Designing an antibody Fv against a Caudoviricetes regulatory protein

The target is a regulatory protein from unclassified Caudoviricetes: MPRLAKSKEDKQRQSLVDAIDLYMIGKIRSGADSRTAARSLGIPYSTLNKRRQNPGSFTLREIQFIANVLNVSVPSLLGEKD

The starting Fv, with its heavy chain (HC) and light chain (LC) each numbered sequentially: VH: EVQLVESGGGLVQPKGSLKLSCAASGFTFSDFSMNWVRQAPGKGLEWVARINNKDNNYVTYYADSVKDRFTISRDDSQSMLYLQMNNLKTEDTAMYYCVRGGFDYWGQGTSVTVSS VL: DIQMTQSPASLSASVGETVTITCRASGNIDNSVAWFQQKQGKSPQLLVYNAFTFADGVPSRFSGSGSGTQYSLKINSLQPEDFGSYYCQHYFDPPHTFGGGTKLEIK

Structure prediction before any mutation:
Amino acid sequence: MPRLAKSKEDKQRQSLVDAIDLYMIGKIRSGADSRTAARSLGIPYSTLNKRRQNPGSFTLREIQFIANVLNVSVPSLLGEKD
Amino acid sequence: EVQLVESGGGLVQPKGSLKLSCAASGFTFSDFSMNWVRQAPGKGLEWVARINNKDNNYVTYYADSVKDRFTISRDDSQSMLYLQMNNLKTEDTAMYYCVRGGFDYWGQGTSVTVSS
Amino acid sequence: DIQMTQSPASLSASVGETVTITCRASGNIDNSVAWFQQKQGKSPQLLVYNAFTFADGVPSRFSGSGSGTQYSLKINSLQPEDFGSYYCQHYFDPPHTFGGGTKLEIK
């Protein structure tokens, strides 16, 4: 059987991780430590890293809070058009 | 073109004082935490002090080796970082680097020698 | 405070060889590690952060790896410009401490 391309869910999960990674890099480059940067997303750093390795584990509340901090809509955070 | 230029190094006797300065340009200084890192001759890098940016309330941190003797400060209106060094010891002899918060930009350093 | 233990302290190698430098953190730093190169008489330059994300202009022969408390920097096919000192650093929480350094010398 042919293997299909990435699923819609896989693309949404990658979009979420990419947005978080870009935010974290920006905070680190301005001088924040990793724990302080993660706290600004409302999630402890160790938890954020576990979520990033398994993005389906993000709660709706976590996604909504992250979208608010990043000043984007939830659909945009997940790589969708509004 | 981020630039960090240190000054104020020199020869000083033990128990003396010295104030280092760092002039920053090419970026919005108030958006960044700033650090001092030192390197004794032929030795490795040692982080000395940090002052957070405006959004993080200018909180300061010090290495144990310099706590209560050194004071980091900044003037965002002039884009200046400072290190006041009091009660200097021979083990404070080093090149002192001004370093932007994410450690992505370093100055060329200013030399401090503490000797009798 | 988290301490970084870097090894080896010095390393001699020839152009074209592959070398690996390691750092061990005294506590879990969850990939919050950076690597720096310092050439003789110059300021350090950032090579890698977040364990394996490269700064602009870093050659592909450099690679970072590791997790938890142990991290490595590997340099494949050494070039003359790669000789100098290398330092790891954590930025997991303050203070942001450095490893003791590795001097990479030409054999």

All structures and outcomes described here are computed predictions, and none comes from an experiment.

1. LC Y49->Q/D93->F replaces a framework tyrosine resting on target I25 and an aspartate salt-bridged to target R35. The pair is predicted to be deleterious, so the starting Fv remains the working design. No reliable pose emerges, and either replacement could be responsible.

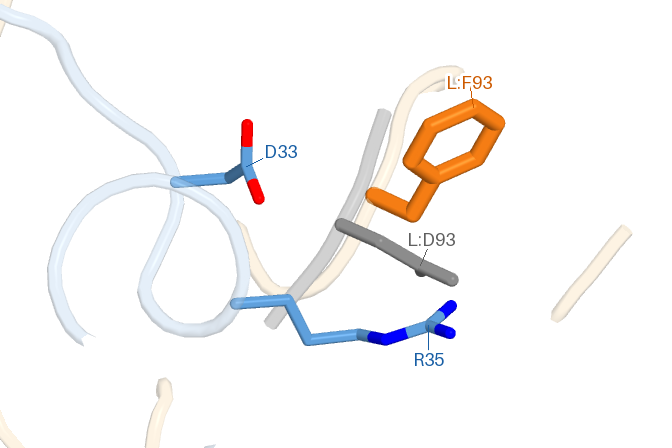
LC D93->F overlaid on the earlier pose near target D33 and R35, with the old side chain gray, the new one orange and target residues blue. Throughout, dashed lines are the polar contacts of just the one model drawn; the text follows the consensus of the predictions, so the two can differ.

2. LC S32->A changes a serine that hydrogen-bonds to target S34 and Y45. Predicted affinity falls, and the serine stays. The variant cannot be placed with confidence, but alanine lacks only the hydroxyl, which suggests that those bonds matter.

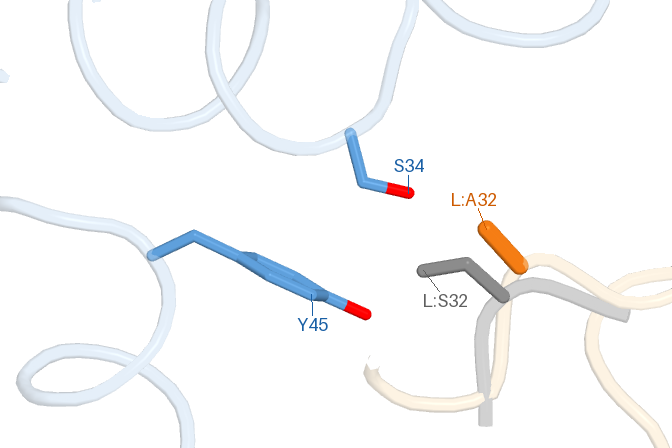
LC S32->A overlaid on the earlier pose, with target S34 and Y45.

3. LC H96->R replaces a CDR-L3 histidine lying against target D33. This variant is predicted to bind far better and becomes the working design. Arginine hydrogen-bonds to the backbone of target I28 and A32, while HC R50 loses its packing against target G31. The longer side chain probably reaches carbonyl oxygens that histidine cannot.

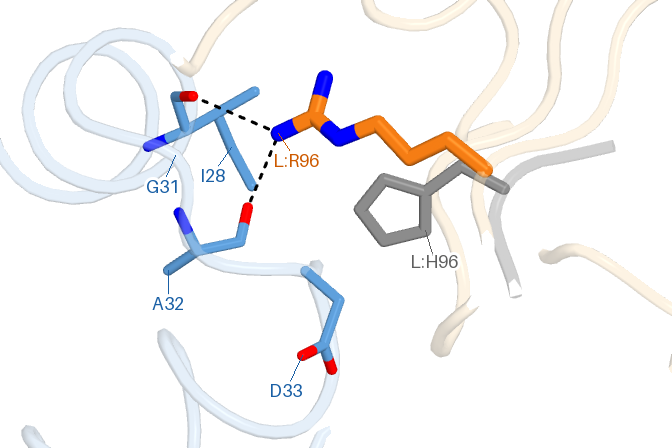
LC H96->R with target I28, G31, A32 and D33.

4. LC D30->E lengthens a CDR-L1 residue that touches target Y45 and forms a backbone hydrogen bond with it. Predicted affinity rises, and the replacement is kept. Glutamate retains both contacts, meets target S46 and hydrogen-bonds to target N49. The charge is the same, so extra reach is the likely benefit.

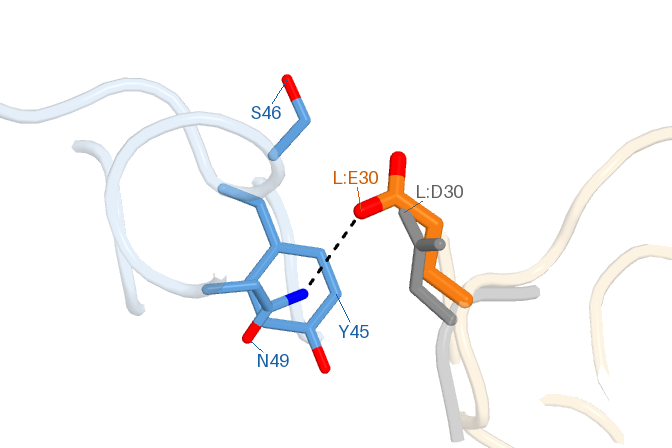
LC D30->E with target Y45, S46 and N49.

5. LC Y91->S/P94->D alters two CDR-L3 residues: the tyrosine lies against target I28 and shares a backbone hydrogen bond with target S34, and the proline touches target D33. The variant is predicted to bind far worse and is dropped. Serine keeps only the backbone bond, aspartate sits near the like-charged target D33, and LC R96 loses its bonds to target I28 and A32. Lost packing and repulsion may both contribute.

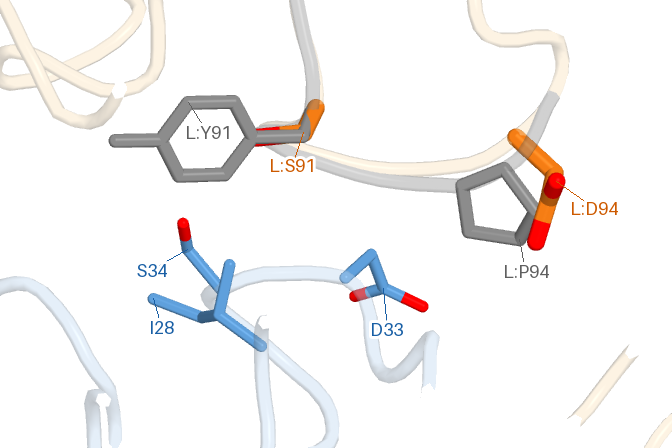
LC Y91->S/P94->D with target I28, D33 and S34.

6. LC Y91->G changes only the tyrosine contacting target I28 and S34. It is predicted to be deleterious and is not kept. The backbone bond to target S34 survives, but target I28 loses both the ring and its bond from LC R96. The ring therefore seems useful in its own right.

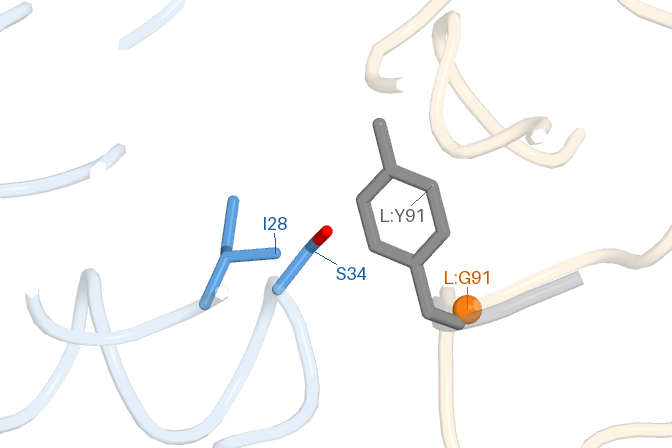
LC Y91->G with target I28 and S34.

7. HC G101->L adds a side chain where CDR-H3 only grazes target I28 through G31. Predicted affinity falls sharply, so glycine stays. Leucine makes little contact itself, and its neighbors gain some, including HC F103 with target I28. The contacts do not explain the loss; the loop may need glycine's small size or backbone freedom.

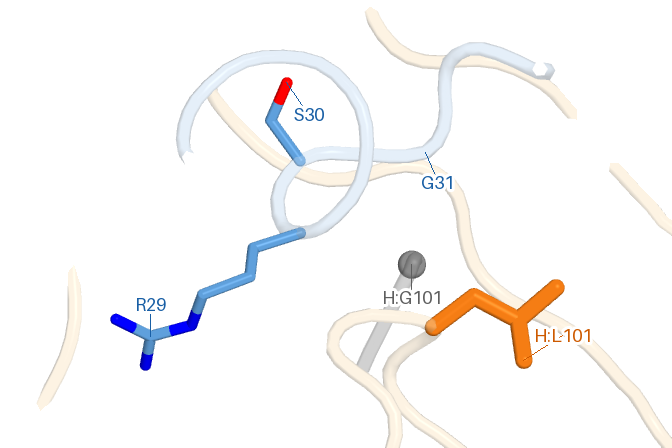
HC G101->L with target R29, S30 and G31.

8. HC F32->K/LC E30->R replaces a ring resting on target R29 and S30 and the glutamate contacting target Y45, S46 and N49. The combination is predicted to be strongly deleterious and is discarded. There is no dependable pose to inspect. Lysine might repel target R29, but its effect cannot be separated from that of the new arginine.

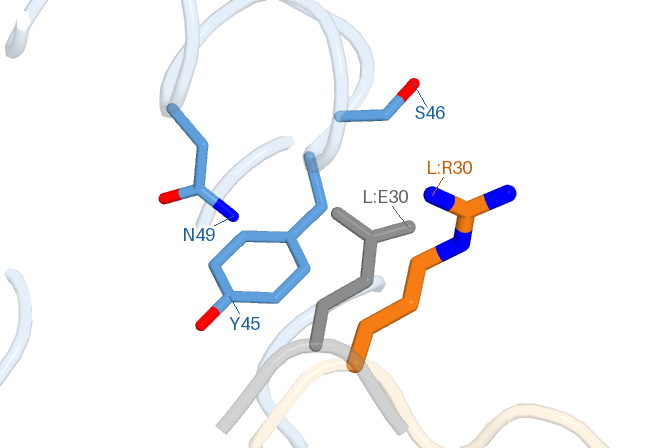
LC E30->R overlaid on the earlier pose, with target Y45, S46 and N49.

9. HC G102->V changes a glycine whose backbone hydrogen-bonds to that of target R29. The variant is predicted to bind worse, leaving the working design as it is. Valine keeps the bond and adds packing with target I28 and R29, but the bonds from LC S32 to target Y45 and LC R96 to target I28 disappear. Its bulk may shift the fit of the light chain.

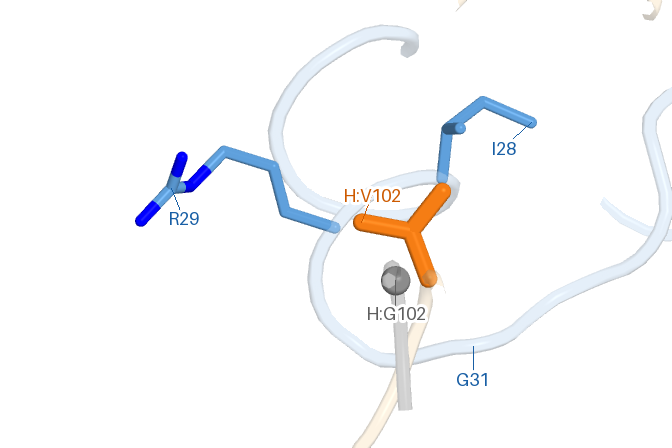
HC G102->V with target I28, R29 and G31.

10. HC G101->P replaces the glycine skimming target I28 through G31. Predicted affinity falls steeply, and proline is not adopted. It makes only faint contact, and HC S33 loses a bond to the target S30 backbone, although other contacts form. As with leucine, a changed loop shape is a plausible cause.

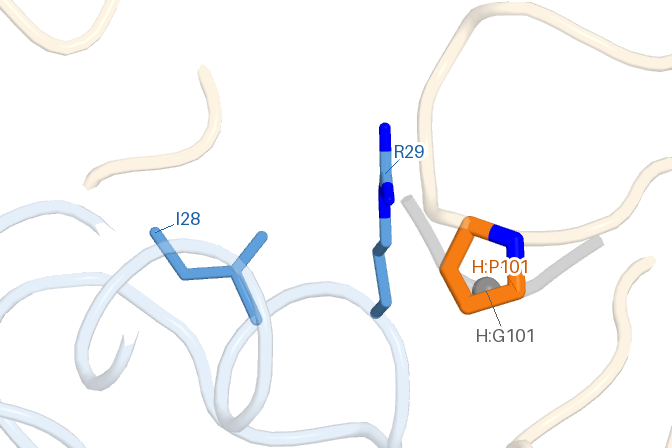
HC G101->P near target I28 and R29, with the old binder overlaid on the new pose.

11. HC S33->N changes a CDR-H1 serine that bonds to the target S30 backbone through both its main chain and its hydroxyl. The replacement is predicted to be neutral, so serine remains. Asparagine keeps the main-chain bond, while its side chain touches target G31 and bonds to that backbone instead, apparently an even trade.

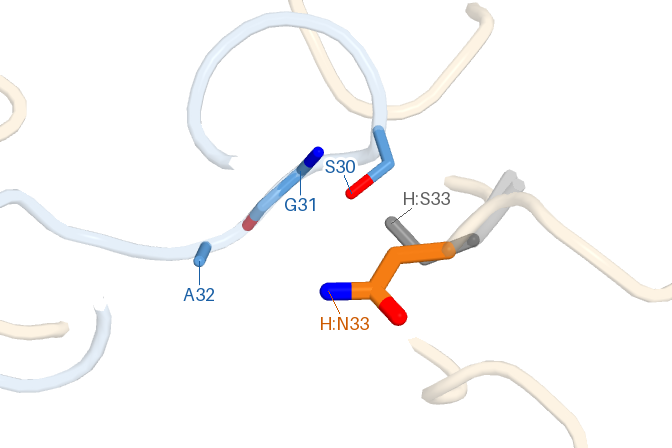
HC S33->N with target S30, G31 and A32.

12. HC D31->Q replaces an aspartate in marginal contact with target S30. Predicted affinity is about the same, and the working design is unchanged. Glutamine is equally peripheral, which probably explains why removing the charge matters little.

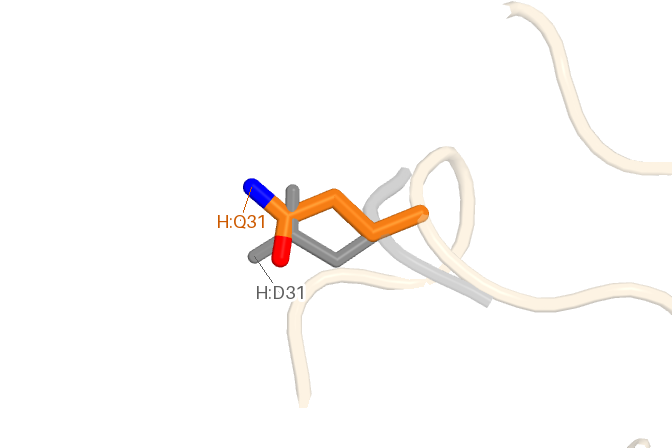
HC D31->Q, with no target residue close enough to be drawn.

13. LC Y49->S/Y91->F changes the tyrosine on target I25 and the one contacting target I28 and S34. The pair is predicted to be beneficial, and both enter the working design. Serine has no stable target contact, while phenylalanine keeps the old contacts and adds packing with target S34. LC F52 gains target D21 and M24, and HC R50 forms a salt bridge with target D33, though LC F92 loses its backbone bond to target S34. A smaller LC residue 49 may let LC F52 settle against the target helix, but neither replacement can be credited alone.

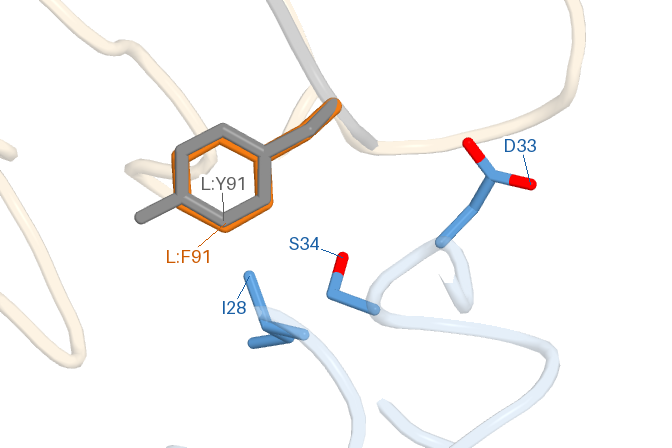
LC Y91->F with target I28, D33 and S34.

14. HC F32->W/LC F91->Y enlarges the ring on target R29 and S30 and returns a hydroxyl to the ring on target I28 and S34. Predicted affinity falls, so both phenylalanines stay. Tryptophan touches the same residues, tyrosine loses the packing with target S34, and LC F52 trades target D21, M24 and I28 for R29. That shift may be the cost, and either replacement could cause it.

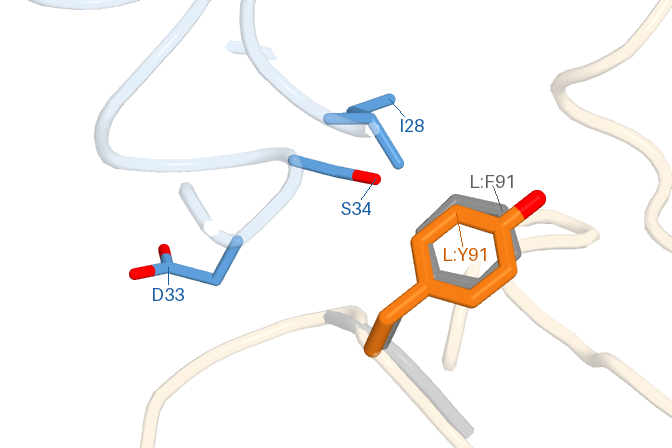
LC F91->Y with target I28, D33 and S34.

15. LC F54->Y/R96->P replaces a CDR-L2 ring on target I25 and R29, along with the arginine that now bonds to the backbone of target I28, G31 and A32 and pairs with target D33. The variant is predicted to bind much worse and is set aside. Tyrosine lies against target I28 and R29, while proline makes no lasting contact. Losing the arginine's network is the likelier cause, although this pair does not isolate it.

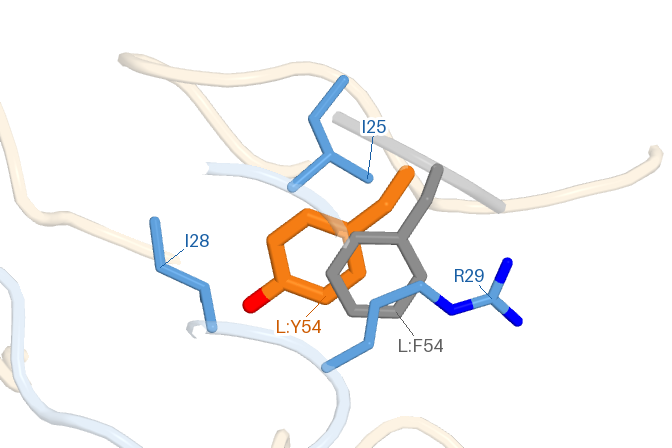
LC F54->Y with target I25, I28 and R29.

16. LC P94->L changes the proline beside target D33. It is predicted to be neutral and is not carried forward. Leucine touches the same residue, while LC F91 exchanges packing for a hydrogen bond at target S34 and HC R50 loses its salt bridge. The position appears to tolerate another nonpolar side chain.

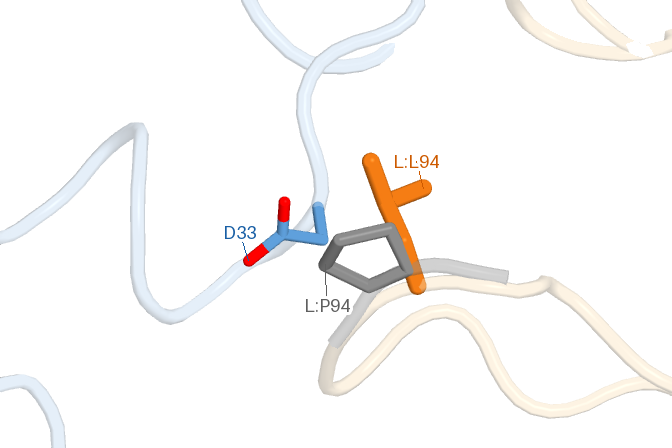
LC P94->L with target D33.

17. HC G101->M puts a flexible side chain on the glycine bordering target I28 through G31. It is predicted to be strongly deleterious, and glycine is retained. Methionine rests against target G31, whose backbone loses its bonds from HC R50 and LC R96. Since leucine and proline fare similarly, a need for glycine's size or backbone geometry is the simplest inference.

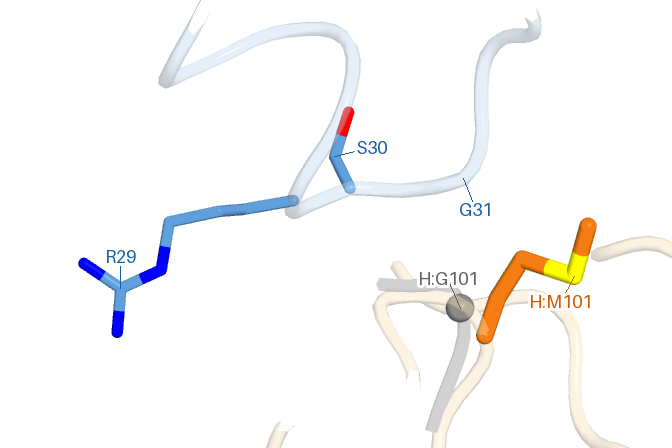
HC G101->M with target R29, S30 and G31.

The best design carries LC D30->E/Y49->S/Y91->F/H96->R. It is predicted to bind far better than the starting Fv, and its interface is modelled with confidence.

Its sequence: VH: EVQLVESGGGLVQPKGSLKLSCAASGFTFSDFSMNWVRQAPGKGLEWVARINNKDNNYVTYYADSVKDRFTISRDDSQSMLYLQMNNLKTEDTAMYYCVRGGFDYWGQGTSVTVSS VL: DIQMTQSPASLSASVGETVTITCRASGNIENSVAWFQQKQGKSPQLLVSNAFTFADGVPSRFSGSGSGTQYSLKINSLQPEDFGSYYCQHFFDPPRTFGGGTKLEIK

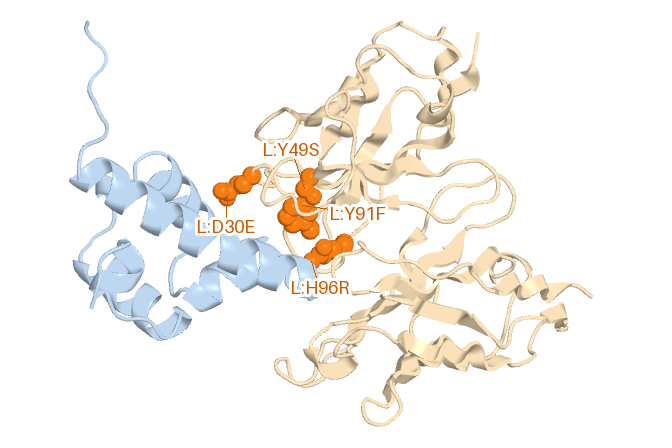
The final complex, with the target pale blue, the binder pale orange and the side chains that differ from the start as orange spheres.

The predictions favor a binder that offers hydrogen bonds to the target backbone from I28 to A32 and positive charge near target D33. Arginines at LC 96 and HC 50 do both, alongside backbone bonds from HC S33 and G102. Around target Y45, the predictions favor serine at LC 32 and the reach of glutamate at LC 30.

The modelled packing comes largely from phenylalanines: LC F52, F54 and F91 and HC F32 cover the target helix from D21 to S30, and LC F92 meets target R35 and Y45. Serine at LC 49 is favored in combination with LC F91. HC D104 and LC D93 supply acidic partners for target R29 and R35, though neither is tested alone.

The predictions disfavor replacing HC G101, adding bulk at HC G102, and stripping the ring from LC 91 or the hydroxyl from LC 32. Paired replacements also argue, less firmly, against an acid at LC 94, proline at LC 96 and positive charge at HC 32 or LC 30.